The target is the UPF0102 protein F8C82_14500 from Flavobacteriia.

Target sequence: MKNTKQNIGSEGENLAATHLKSLGYEIIGRNLRIKNDELDILAKDGEMLVFVEVKTRVSDTYGVPEDFVNYQKEQHMIRFAENYIFENDWRGESRFDIVAVHYQGRNTVLRHIVDAFYPSA

Starting nanobody, numbered sequentially along its chain: EVQLQASGGGFVQPGGSLRLSCAASGAPGSVGASGWFRQAPGKEREFVSAIVSVSGGTHYYADSVKGRFTISRDNSKNTVYLQMNSLRAEDTATYYCAWYFRLSPDLYRFYWGQGTQVTVSS

A model of the two together, with the target as the first chain:
Amino acid sequence: MKNTKQNIGSEGENLAATHLKSLGYEIIGRNLRIKNDELDILAKDGEMLVFVEVKTRVSDTYGVPEDFVNYQKEQHMIRFAENYIFENDWRGESRFDIVAVHYQGRNTVLRHIVDAFYPSA
Amino acid sequence: EVQLQASGGGFVQPGGSLRLSCAASGAPGSVGASGWFRQAPGKEREFVSAIVSVSGGTHYYADSVKGRFTISRDNSKNTVYLQMNSLRAEDTATYYCAWYFRLSPDLYRFYWGQGTQVTVSS
Repeated sequence: MKNTKQNIGSEGENLAATHLKSLGYEIIGRNLRIKNDELDILAKDGEMLVFVEVKTRVSDTYGVPEDFVNYQKEQHMIRFAENYIFENDWRGESRFDIVAVHYQGRNTVLRHIVDAFYPSA
Repeated sequence: EVQLQASGGGFVQPGGSLRLSCAASGAPGSVGASGWFRQAPGKEREFVSAIVSVSGGTHYYADSVKGRFTISRDNSKNTVYLQMNSLRAEDTATYYCAWYFRLSPDLYRFYWGQGTQVTVSS
């Protein structure tokens, strides 16, 4: 069997995009980069700009909460968002979401954490 | 338990047509979306098309298939269809139907069919 963990990363983003579309979000871009910072998905929920990190995991263990995020991982997203908002003169509201995709055997479980973290003051 | 029965693949010449179907039973919650992904050899599984229920039945297509593929759904049969016209060699792949259910406010699940082969070649 080929290395499914690397394939699961891109597929996880496709599943997250499908999820966001099913909620009525507009997908603005995927796999965006500004300088050394990356963003998995940029979307709009109405007038709200949403910066989305997609987290994927393969596990035989059900119920493992992969949707909890360490604050140390937030800095790349915050810098990306600051640069994006400045470069595009975005004057509306924005937020950070996490979409956790967990492959459990033949099924794929998705959790969407709205407003998952805030930039530090 | 969700059961998915998919059919309709096969071999076709470029420019030809095929129709895929995927029936679902045993729904565990409300339907968020149903549709199709595909995987070509050596590539990652990619989005093809979906009908999303929360947006009032909006149809989405990957850019590579817009204008050639049409997705539809028969709610009385819990079946989603993909009409594939003007097929190209690049459409050769295993096609997986997917049904996406909302289980709770923040929990969703994709259920996958077994895959059906579509081969487009001269």

Every structure and binding outcome here is a computed prediction, and none has been measured in the lab.

## Mutant 1: positions 54 and 107

Swapping V to R at position 54 in CDR2 and L to M at position 107 in CDR3 is predicted to be harmful. R54 gains a hydrogen bond to the backbone of target L23 but leaves target S22, while M107 keeps target V109 and loses R111. Either loss could matter, and the starting design stays.

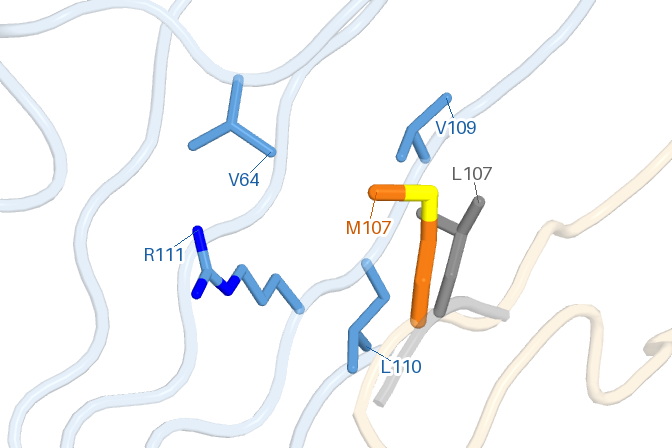
L to M at position 107 near target V109 and R111, with the old side chain gray, the new one orange and target residues blue. Throughout, dashed lines are the polar contacts of just the one model drawn; only those that persist from model to model count as bonds in the text.

## Mutant 2: position 111

Y to E at position 111 in CDR3 scores about level with the starting design. The tyrosine rests against target N107, whereas the glutamate finds no lasting partner, so that contact seems dispensable. The swap is not kept.

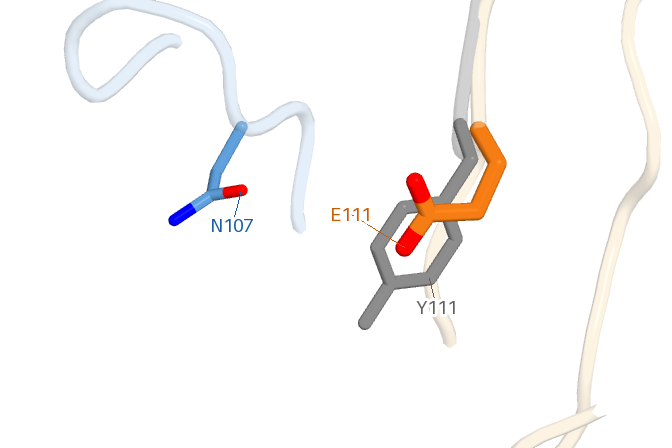
Y to E at position 111, with target N107.

## Mutant 3: position 55

S to Y at position 55 in CDR2 is predicted to be harmless, but no improvement. The serine makes no consistent contact, and even the much larger tyrosine only grazes target G24, suggesting a position at the rim of the interface. S55 stays.

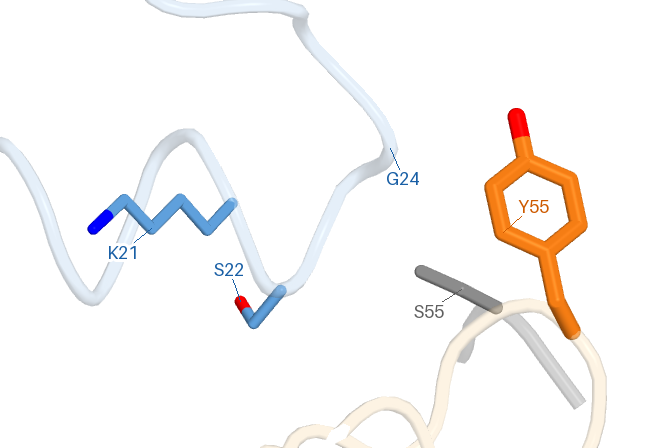
S to Y at position 55, with target K21, S22 and G24.

## Mutant 4: positions 107 and 109

With L to D at position 107 and R to L at position 109, both in CDR3, the nanobody underperforms in silico. D107 forms a salt bridge with target R111 but gives up the leucine's packing on target V109 and R111. The new leucine at 109 meets target N107 and V109, as the arginine did. Since binder D106 already pairs with target R111, a second acid may be a poor trade for nonpolar contact.

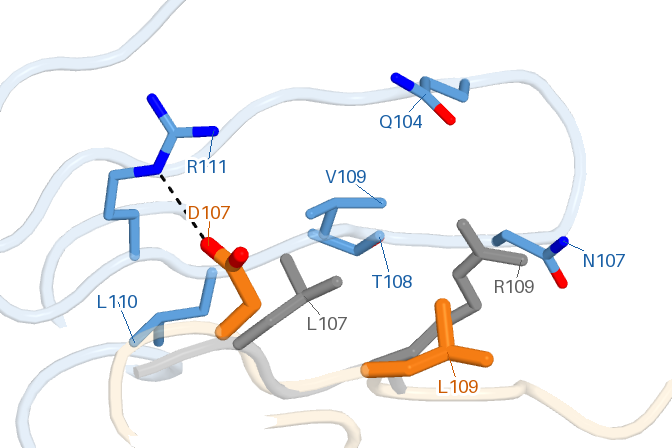
L to D at position 107 and R to L at position 109, with target N107, V109 and R111.

## Mutant 5: positions 106 and 109

Pairing D to G at position 106 with R to Y at position 109 is expected to reduce affinity. G106 makes a backbone hydrogen bond with target H112, but the salt bridge to target R111 is gone. Y109 holds on to target V109 and loses N107, and binder L107 slips off target V109. The missing charge pair is a plausible cause, though neither swap is tested alone.

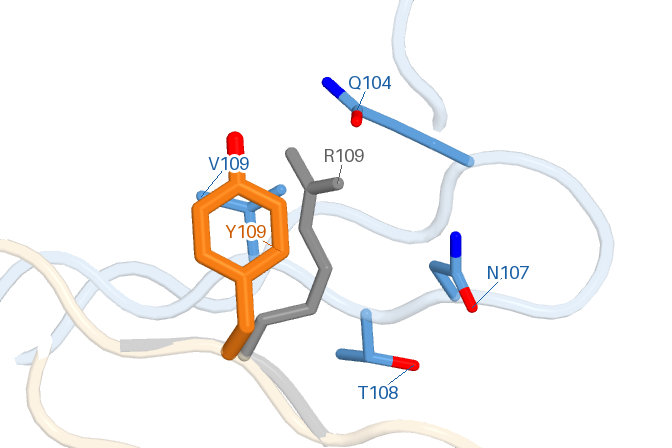
R to Y at position 109, with target N107, T108 and V109.

## Mutant 6: position 100

Y to T at position 100 in CDR3 scores far below the starting design. The tyrosine both packs against target H19 and hydrogen bonds to it, and with threonine the nanobody cannot be placed reliably on the target. Threonine also has a hydroxyl, but probably lacks the reach and flat surface to engage that histidine.

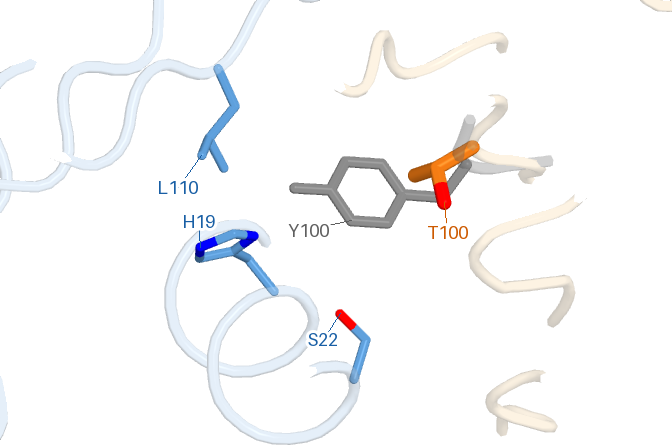
Y to T at position 100, overlaid on the earlier design's pose, with target H19, S22 and L110.

## Mutant 7: positions 100 and 107

Y to R at position 100 plus L to A at position 107 is predicted to be very harmful. No dependable binding geometry emerges, so only the old contacts offer clues. Arginine has length but no aromatic ring to set against target H19, and alanine removes most of the side chain that covered target V109 and R111.

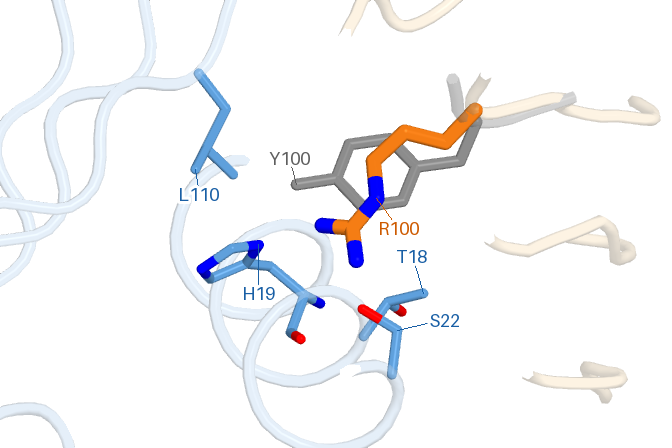
Y to R at position 100, overlaid on the earlier design's pose, with target T18, H19 and S22.

## Mutant 8: positions 108 and 110

The mutant with Y to M at position 108 and F to H at position 110 is far inferior by the score, and its placement is uncertain. In the starting design, these CDR3 residues form backbone hydrogen bonds with a target strand at L110 and T108. The ring of Y108 lies against target H19 and L110, and that of F110 against L15 and T18 on the target helix. A flexible chain and a more polar ring may fill this space poorly.

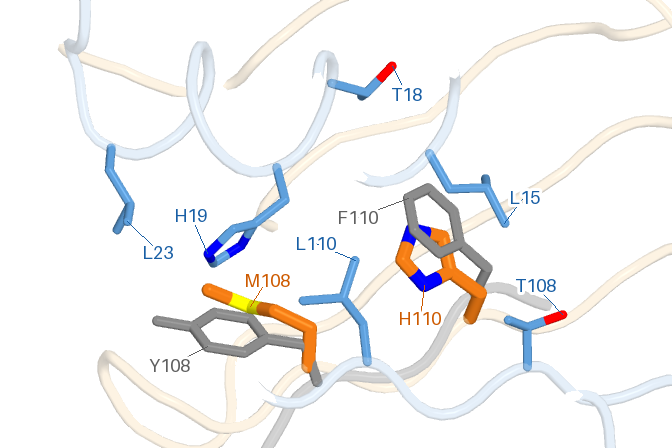
Y to M at position 108 and F to H at position 110, with target L15, T18, H19 and L110.

## Mutant 9: positions 100 and 108

Y to H at position 100 with Y to F at position 108 outperforms the starting design in silico. H100 preserves both the packing and the hydrogen bond with target H19. F108 retains the tyrosine's contacts and adds target L23, a nonpolar neighbor that may suit a ring without a hydroxyl.

Elsewhere, binder D106 gains a backbone hydrogen bond with target H112, while binder E44 loses target N7 and S10 and binder L107 loses target R111. The credit cannot be divided between the swaps, and both carry forward in the best design so far.

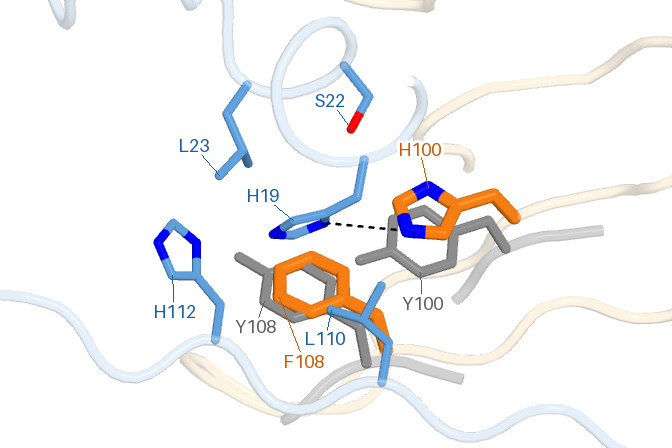
Y to H at position 100 and Y to F at position 108, with target H19, L23 and L110.

## Mutant 10: position 109

R to V at position 109 is expected to enhance affinity over the best design so far. The arginine leans on target N107, while the valine only brushes target N107, T108 and V109. Binder L107 also regains target R111. Valine favors an extended backbone, so it may steady the stretch of CDR3 that pairs with the target strand. Removing a positive charge near target R111 could help too. The swap is kept.

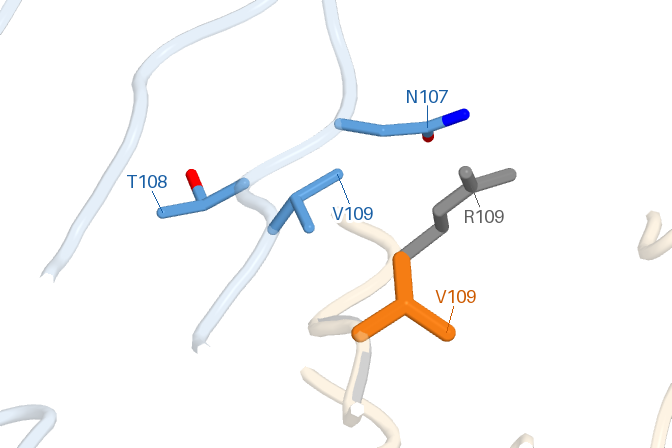
R to V at position 109, with target N107, T108 and V109.

## Mutant 11: positions 50 and 110

Combining A to G at position 50 in CDR2 with F to G at position 110 scores far below the best design so far and yields no trustworthy complex. A50 only skims target T18, whereas F110 sits against target L15 and T18. Losing the ring is the likelier cause, though either glycine could also loosen the backbone.

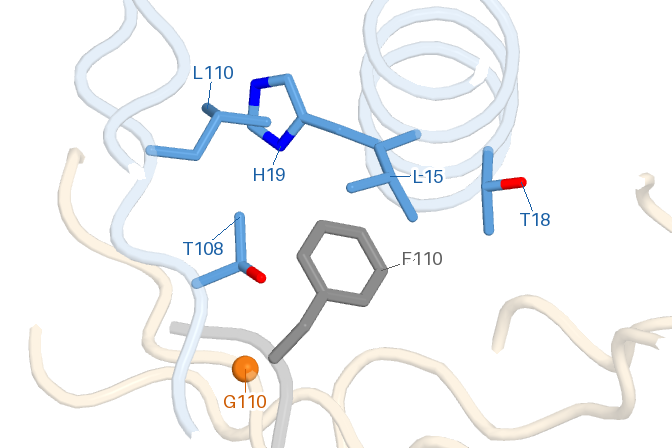
F to G at position 110, overlaid on the earlier design's pose, with target L15, T18 and T108.

## Mutant 12: positions 54 and 110

V to S at position 54 together with F to Q at position 110 is expected to reduce affinity sharply. Beforehand, V54 touches target S22 and G24, and F110 covers target L15 and T18. Afterward, the arrangement is too uncertain to read. Both swaps replace nonpolar surface with polar groups, which seems especially costly beside the target's leucine.

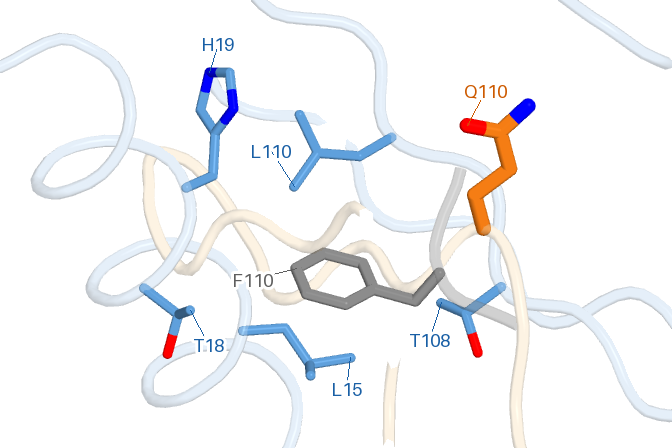
F to Q at position 110, overlaid on the earlier design's pose, with target L15, T18 and T108.

## Mutant 13: position 32

G to L at position 32 in CDR1 is predicted to be helpful. Glycine and leucine alike make only glancing contact with target S22. Meanwhile, binder F108 exchanges target L23 for H112, and binder V54 loses target G24. These shifts do not clearly explain the gain, but L32 joins the best design so far.

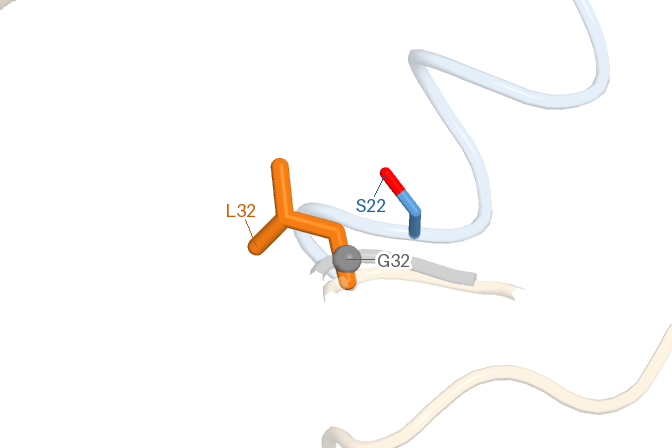
G to L at position 32, with target S22.

## Mutant 14: positions 33 and 110

With A to R at position 33 in CDR1 and F to L at position 110, the nanobody underperforms badly in silico and has no convincing fit on the target. A33 lies just within reach of target S22, where arginine may be too bulky. Leucine keeps position 110 nonpolar but may not span target L15 and T18 as the ring does.

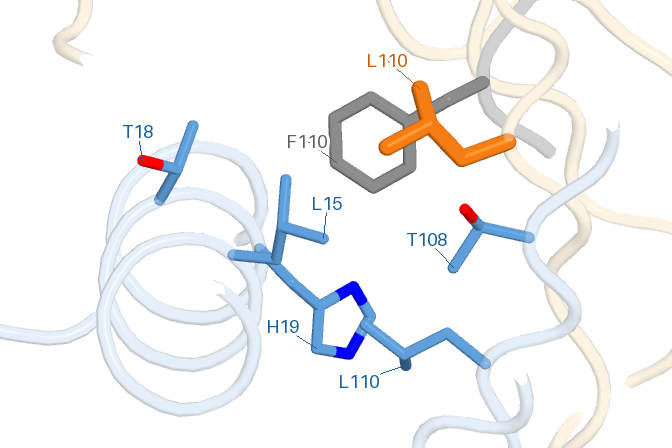
F to L at position 110, with target L15, T18 and T108.

## Mutant 15: positions 110 and 111

F to L at position 110, this time with Y to F at position 111, scores far below the best design so far. The leucine keeps the backbone hydrogen bond to target T108, but its side chain meets target L110 instead of L15 and T18. Binder F47 also loses target N14, while binder L32 picks up target L23. F111 rests on target N107 just as tyrosine did, and this position tolerated glutamate earlier, so the lost ring at 110 is the likely cause.

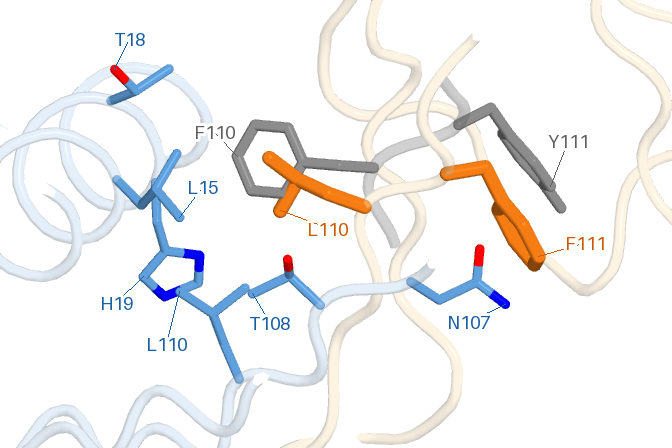
F to L at position 110 and Y to F at position 111, with target L15, T18, N107 and L110.

## What this target wants

The best design overall is mutant 13, which scores far above the start. It carries G to L at position 32, Y to H at position 100, Y to F at position 108 and R to V at position 109.

Final sequence: EVQLQASGGGFVQPGGSLRLSCAASGAPGSVLASGWFRQAPGKEREFVSAIVSVSGGTHYYADSVKGRFTISRDNSKNTVYLQMNSLRAEDTATYYCAWHFRLSPDLFVFYWGQGTQVTVSS

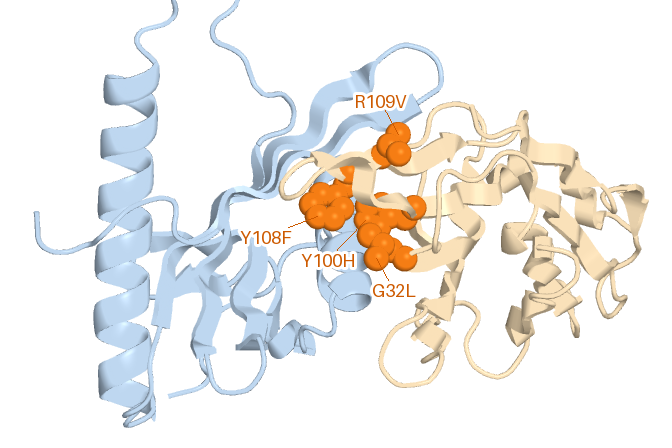
The final complex, with the target pale blue, the binder pale orange and side chains that differ from the start as orange spheres.

The predictions favor a CDR3 that runs along the target strand, with binder positions 106, 108 and 110 making backbone hydrogen bonds to target H112, L110 and T108. From there, rings reach the target helix: binder F110 covers L15 and T18, and binder F108 meets H19. Position 100 does best with a ring that can also hydrogen bond to target H19, with histidine preferred in combination with F108.

Around this core, the favored design has an acid at 106 for target R111, leucine at 107 against target V109 and R111, and valine at 109 and leucine at 32, both of which appear to help indirectly. The framework adds contacts that no swap tests, including binder F37 and W112 on target L15 and a salt bridge from binder R45 to target E11.

Binder positions 55 and 111 look tolerant. The predictions argue against giving up the ring at 100 or replacing F110, and less strongly against replacing D106 or L107, although those three residues only ever change alongside a second swap.